User: The target is a helix-turn-helix transcriptional regulator from Brevundimonas.

Target sequence: MSIVAFPEADPEAVRVGERLRLWRERRNVSLEDLARGARIAVARLRRVEAGRERLAPPEVEALGRRLGVPAWALGAPPPAT

Starting minibinder: SDLLDELSEEELEFAARNWERAPNETSREFARVIRSTLRSGGAEAARRAVRALIEEKLPGVDDPEELRRDFVRAVRAAIRAAA

A model of the two together, with the target as the first chain:
């Protein structure tokens, strides 16, 4: 029995992470610079890119602005309004 | 099948209104193009324009069909959130 249960794979988080990595590389932006610009902790953004965490809606919007892509194109759920 | 063909003129107008002041410049461009093409050629013209913009602005991100589905889901989710 593990001391900490690992979360099950989250296909949406994986898809968002893969799109995020692709756009970051396409824009030639380091993960550190992107995290700073979006006001997201570097370690957290690294986990997001690996598909291990989901982004909150404001974070998806901030990343989309920095990368020049709409939030929905990263594949994250749209913000509730 | 292409979910984009299912979006009504009203849903497309909502999308334009929803994103016309978005902080992301590409989202604002989508909104402007949707509104302009709705005025000139209705829902069919706007759907064609969205397809073209996805390929022009989001090349190689994913299959264009998947991005169109994500667009439709985003529009419908925003409508539900506003209801």
């Amino acid at each position: 029995m593990s001391i900490v249960a690992f979360p099950e794979a989250d296909p949406e988080a994986v898809r968002v992470g893969e799109r995020l990595r692709l756009w970051r590389e396409r824009r030639n932006v380091s993960l550190e610079d992107l995290a700073r610009g979006a006001r997201i902790a570097v370690a957290r953004l690294r986990r997001v890119e690996a598909g291990r965490e989901r982004l909150a809606p404001p974070e998806v919007e901030a990343l989309g602005r920095r990368l020049g892509v709409p939030a929905w194109a990263l594949g994250a759920p749209p913000p509730a309004t | 099948s292409d979910l984009l063909d299912e979006l009504s003129e009203e849903e497309l107008e909502f999308a334009a209104r929803n994103w016309e002041r978005a902080p992301n410049e590409t989202s604002r461009e989508f909104a402007r193009v949707i509104r302009s093409t709705l005025r000139s050629g209705g829902a069919e013209a706007a759907r064609r324009a969205v397809r073209a913009l996805i390929e022009e602005k989001l090349p190689g991100v994913d299959d264009p069909e998947e991005l169109r589905r994500d667009f439709v889901r985003a529009v419908r989710a925003a409508i539900r959130a506003a209801a």

Expert: All structures and binding outcomes here are predicted, not measured.

User: What does p.Leu4Glu + p.Ile54Leu + p.Val61Phe do to the binder?

Expert: It ranks worse than the starting design, which remains the baseline. In a binder loop, Phe61 keeps valine's contacts with target Arg19 and Trp23 and adds Leu22, but neighbouring binder Asp62 loses its salt bridge to Arg19, perhaps displaced by the ring. Binder position 54 still meets target Trp72, and position 4 makes no lasting contact.

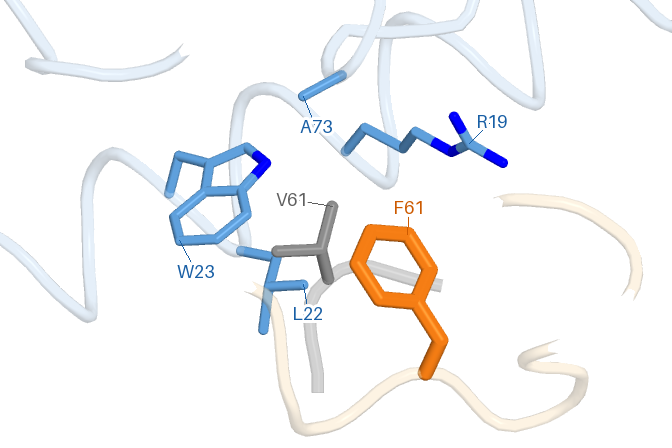
p.Val61Phe near target Arg19, Leu22 and Trp23, with the old binder overlaid on the new pose (old side chain gray, new orange, target blue). Here and below, any dashes link polar atoms that lie close in one sampled model; the discussion ignores those that don't recur across predictions.

User: What about p.Phe30Val + p.Ala74Leu?

Expert: This mutant ranks far worse. Binder Phe30 in helix 2 and Ala74 in helix 4 both rest against target Trp72 in the baseline. Shrinking one and enlarging the other may spoil that fit, but the mutant has no reliable placement to inspect.

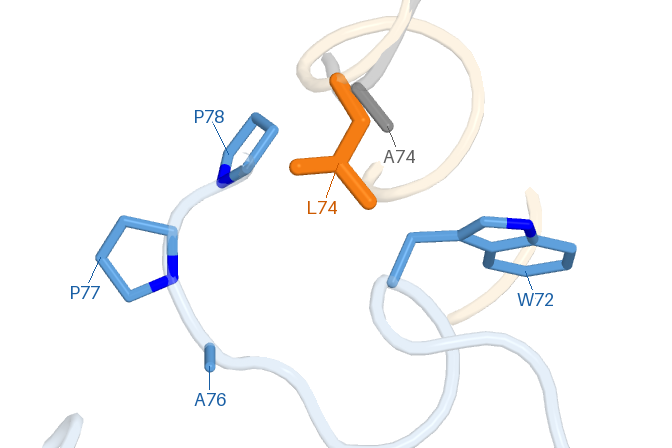
p.Ala74Leu near target Trp72 and Pro77, with the mutant overlaid on the earlier pose.

User: And p.Pro59Trp + p.Leu67Phe?

Expert: The modelled interaction gets weaker. Binder Phe67, in helix 4, extends leucine's contact with target Ala73 to Arg19 and Trp72. However, binder loop position 59 trades its backbone hydrogen bond to target Arg26 for packing, and binder Val61 loses target Arg19. Those losses may outweigh the added aromatic surface.

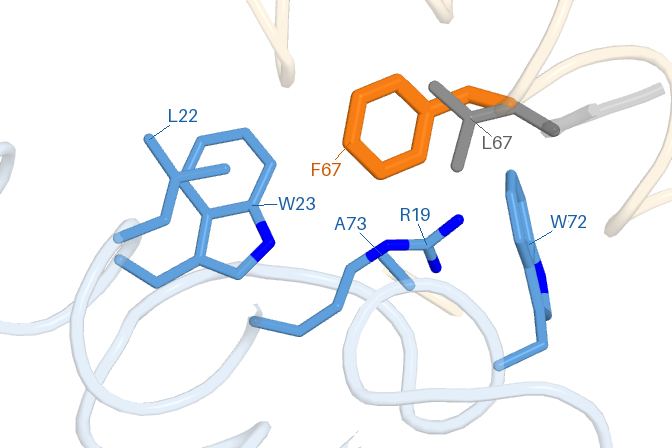
p.Leu67Phe beside target Arg19, Trp72 and Ala73.

User: How does p.Asp70Gly + p.Ala82Thr fare?

Expert: It underperforms in silico. Asp70, in binder helix 4, forms salt bridges with target Arg15 and Arg19, whereas glycine only grazes target Trp72. Binder position 82 has no steady contact either way, so the lost charge, or glycine's poor helix propensity, is the likelier cause.

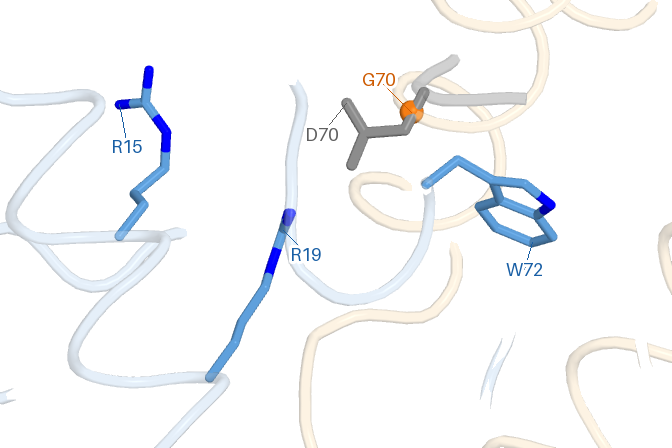
p.Asp70Gly with target Arg15, Arg19 and Trp72.

User: What happens with p.Asn24Thr + p.Glu66Arg + p.Asp70Arg?

Expert: It ranks far worse, with no dependable bound structure. In the baseline, binder loop residue Asn24 hydrogen-bonds to the backbone of target Val69, while binder Glu66 and Asp70 lie by target Arg19. Two new positive charges there would plausibly be repelled, though no substitution is isolated.

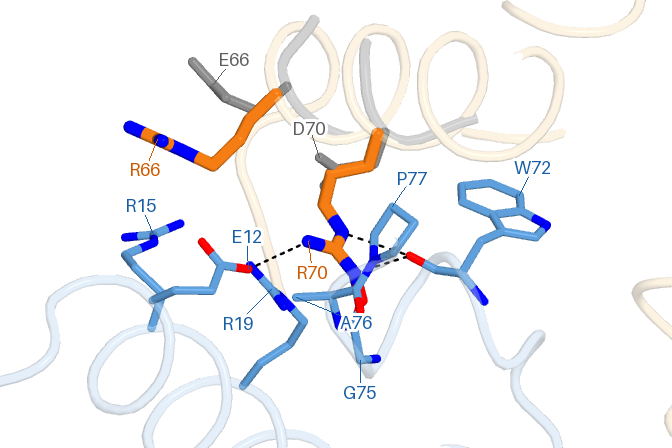
p.Glu66Arg + p.Asp70Arg near target Arg15 and Arg19.

User: And p.Asp70Glu + p.Ala82Val?

Expert: The pair is predicted to destabilize the complex. Binder Glu70 keeps the salt bridge to target Arg19 and touches Trp72, but loses Arg15, suggesting that reach matters as well as charge. Binder Val61 also loses target Arg19, while binder Glu66 gains a bridge to it. Binder Val82 makes no lasting contact.

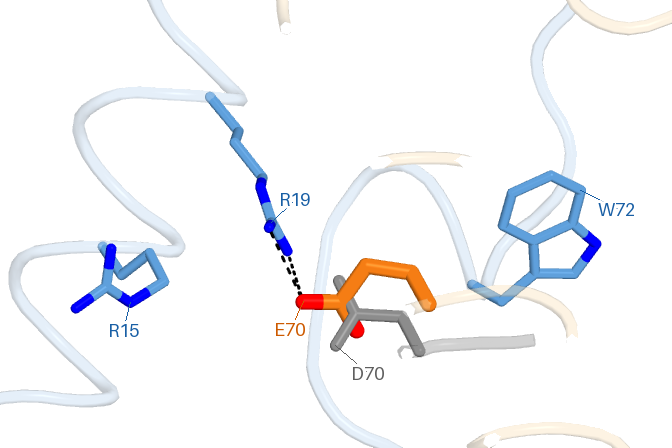
p.Asp70Glu beside target Arg15, Arg19 and Trp72.

User: What does p.Leu67Gln + p.Asp70Trp + p.Phe71Leu do?

Expert: It underperforms heavily in silico and cannot be placed with confidence. These helix 4 substitutions alter the binder's partners for target Ala73, the Arg15 and Arg19 pair, and Trp72, respectively. Packing and charge pairing may suffer together.

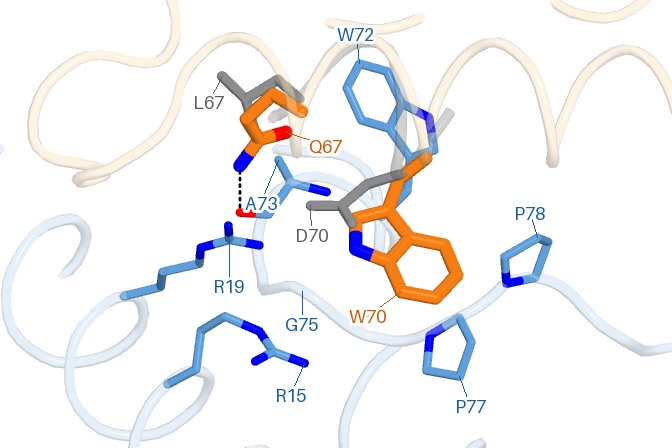
p.Leu67Gln + p.Asp70Trp near target Arg15, Arg19, Trp72 and Ala73.

User: How about p.Thr26Leu + p.Val61Ile?

Expert: This mutant ranks better and becomes the baseline. Binder Ile61 retains target Arg19 and Trp23 and also reaches Arg26. Leu26, in binder helix 2, lies against target Pro70 as threonine does. Extra nonpolar surface at either site may help, despite binder Asn24 losing its hydrogen bond to target Val69.

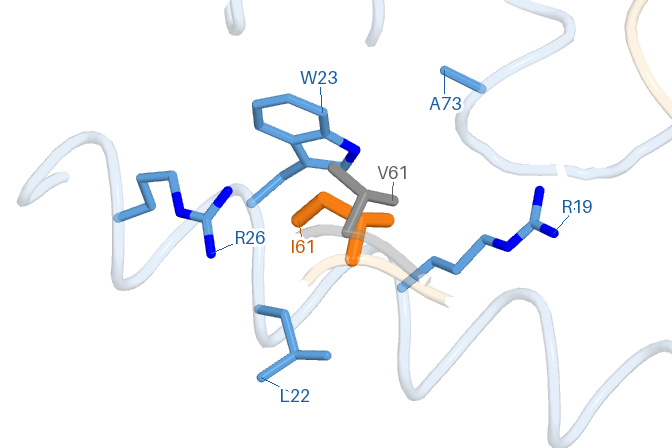
p.Val61Ile among target Arg19, Trp23 and Arg26.

User: And p.Glu13Arg + p.Asn24Asp + p.Arg39Glu?

Expert: The modelled interaction gets stronger, so all three carry forward. Where binder Asn24 only brushes the target, Asp24 settles against its Gly68, Val69 and Pro70 loop, and binder Leu67 gains target Trp72. Binder positions 13 and 39 make no steady contact, but their charge reversals could contribute indirectly.

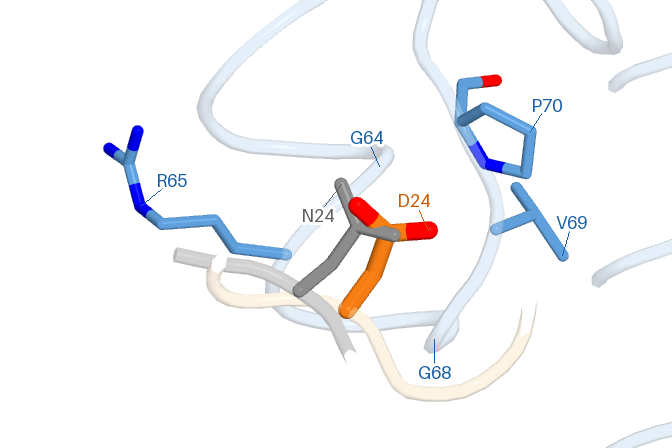
p.Asn24Asp beside target Gly68, Val69 and Pro70.

User: What comes of p.Leu26Ile + p.Ser27Thr + p.Ile61Val?

Expert: It ranks far worse. Binder Val61 gives up target Arg26 for Leu22, and binder Pro23 loses target Arg65. Binder positions 26 and 27 meet target Pro70 much as before. These modest changes do not explain so large a drop, though adjacent beta-branched residues might strain helix 2.

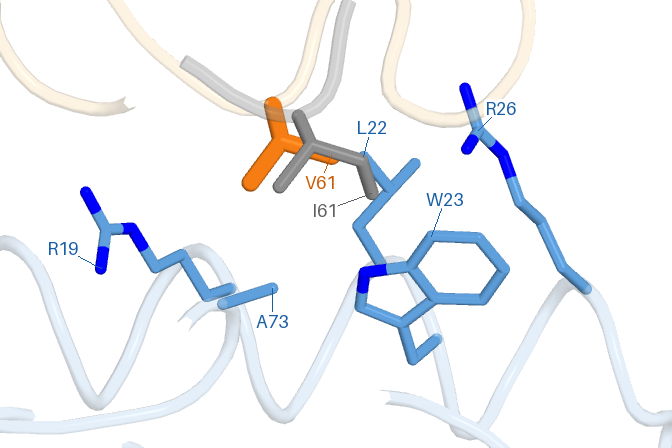
p.Ile61Val with target Arg19, Leu22, Trp23 and Arg26.

User: What about p.Asp24Ala + p.Ile61Thr?

Expert: The modelled interaction gets much weaker. Binder Ala24 merely skims target Val69, and Thr61 loses target Arg19, Trp23 and Arg26, hardly reaching Leu22. Binder Asp62 also loses a salt bridge to target Arg15. The smaller side chains seem to loosen both binder loops from the target.

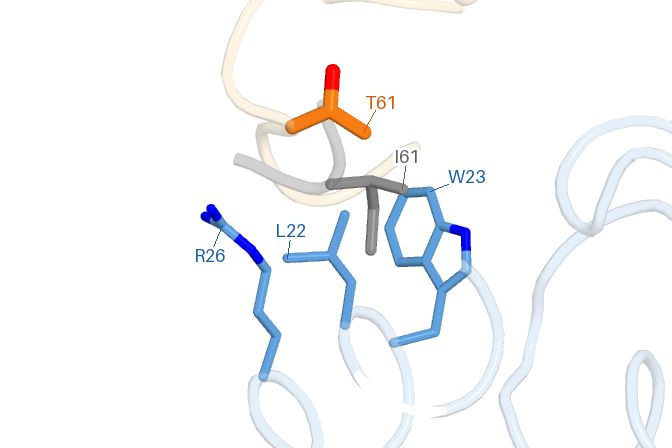
p.Ile61Thr near target Leu22, Trp23 and Arg26, with the old binder overlaid on the new pose.

User: And p.Leu26Ile + p.Ile61Asp?

Expert: This one underperforms in silico. Binder Ile26 adds target Val69 to its Pro70 contact, while Asp61 exchanges broad packing for a salt bridge with target Arg19. Binder Asp62 loses its bridge to target Arg15, and binder Ile54 loses target Trp72. The new charge pair may be a poor replacement for nonpolar contact.

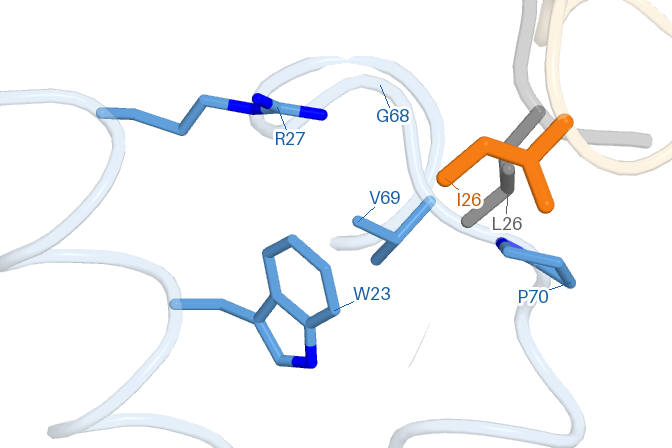
p.Leu26Ile near target Trp23, Val69 and Pro70.

User: How does p.Trp19Tyr + p.Thr37Ser compare?

Expert: It outperforms the baseline in silico and replaces it. Tyr19, in binder helix 1, only grazes target Trp72, where tryptophan packs, and position 37 has no steady contact. Binder Ile54 and Leu67 also ease off Trp72, while binder Asp70 gains it and binder Leu26 gains target Trp23. The binder may seat differently, but these mixed changes do not clearly explain the gain.

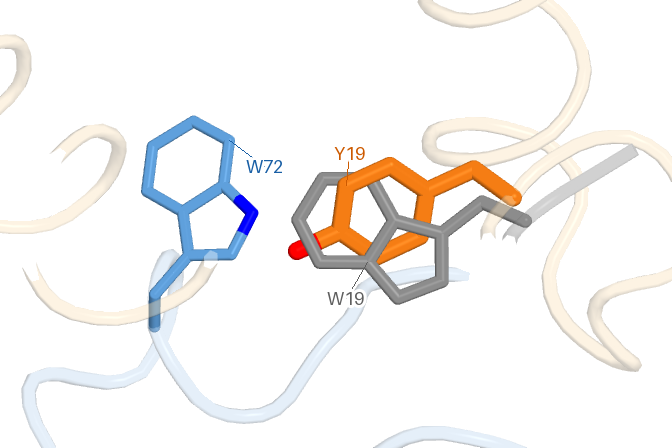
p.Trp19Tyr beside target Trp72.

User: What does p.Leu3Pro + p.Glu25Pro + p.Leu58Phe do?

Expert: It is predicted to destabilize the complex greatly. Binder loop residue Leu58 touches target Trp23, Trp72 and Ala73; phenylalanine swaps Trp72 for Leu22. Binder Pro59 and Ile61 lose their hold on target Arg26, and Ile61 on Trp23, as binder Lys57 takes up both. The ring may rearrange this loop, though the binder's new prolines could also matter: Pro25 meets target Gly68, while Pro3 makes no lasting contact.

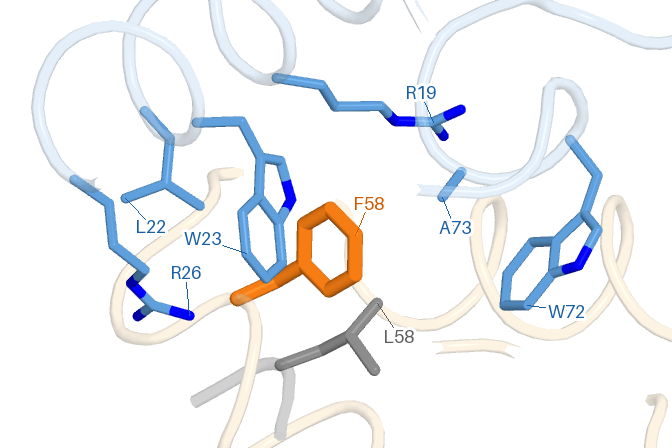
p.Leu58Phe among target Leu22, Trp23, Trp72 and Ala73.

User: And p.Ile54Leu + p.Ile61Glu?

Expert: The mutant ranks far worse, and its pose shifts. Leu54, in binder helix 3, meets target Trp72 more fully, but Glu61 replaces isoleucine's packing with a salt bridge to target Arg19. Binder Leu58 loses target Trp72 and Ala73, and binder Pro59 its hydrogen bond. Again, an acid seems ill suited to position 61.

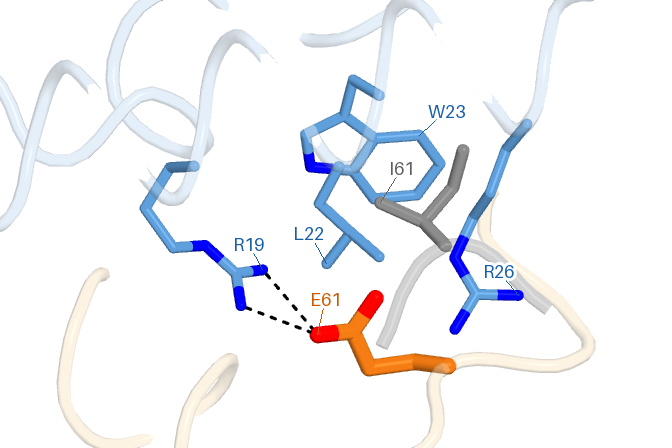
p.Ile61Glu near target Arg19, Leu22, Trp23 and Arg26, with the old binder overlaid on the new pose.

User: What about p.Lys57Met + p.Ala74Val?

Expert: The modelled interaction becomes far weaker. Binder position 74 leaves target Trp72 for Gly75 and Pro77, and Met57, in helix 3, loses lysine's faint contact with target Trp23 and Arg26. The binder shifts, pulling its Asp24 off target Gly68 and Val69. Valine, like leucine earlier, may be too bulky beside Trp72.

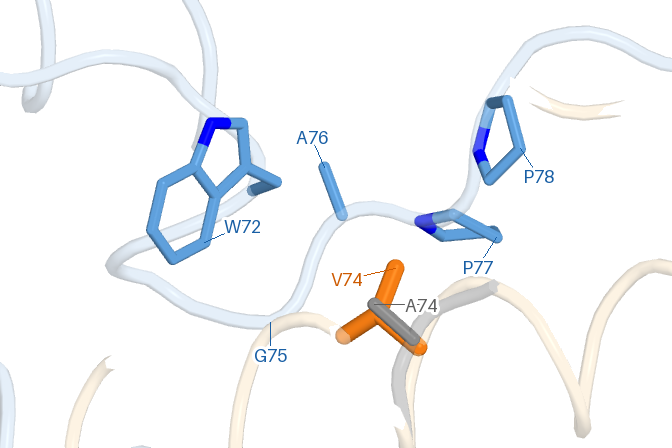
p.Ala74Val near target Trp72, Gly75 and Pro77, with the old binder overlaid on the new pose.

User: Which design is best overall?

Expert: The baseline carrying p.Glu13Arg + p.Trp19Tyr + p.Asn24Asp + p.Thr26Leu + p.Thr37Ser + p.Arg39Glu + p.Val61Ile ranks far better than the start, with a confidently predicted interface.

Its sequence: SDLLDELSEEELRFAARNYERAPDELSREFARVIRSSLESGGAEAARRAVRALIEEKLPGIDDPEELRRDFVRAVRAAIRAAA

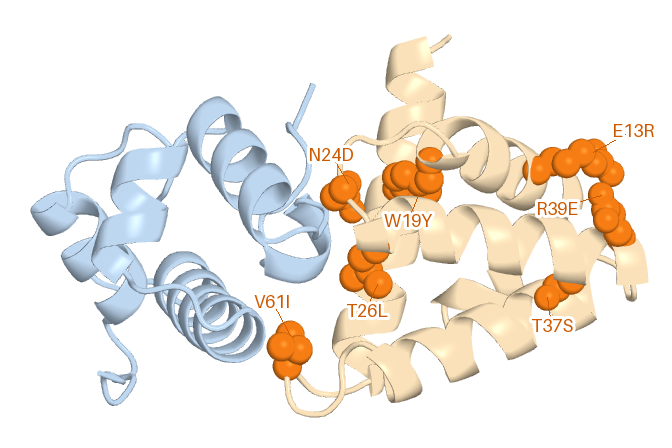
The final complex, with the target pale blue, the binder pale orange and side chains that differ from the start as orange spheres.

User: What does this target want from a binder?

Expert: The predictions favor closely fitted nonpolar side chains around target Trp23 and Trp72. Binder Leu58 spans both, while Phe30, Phe71 and a small Ala74 surround Trp72. Binder Ile61 covers target Arg19, Leu22, Trp23 and Arg26, and binder Leu26 and Asp24 follow the target's Gly68 to Pro70 loop. The favored polar links are binder Asp62 and Asp70 pairing with target Arg19, and the binder's Pro59 backbone bonding to target Arg26.

The predictions disfavor mutants with more bulk at binder position 58 or 74, any tested replacement for Asp70, or a smaller, polar or aromatic residue at 61. Since every mutant combines substitutions, each single-position preference remains an inference.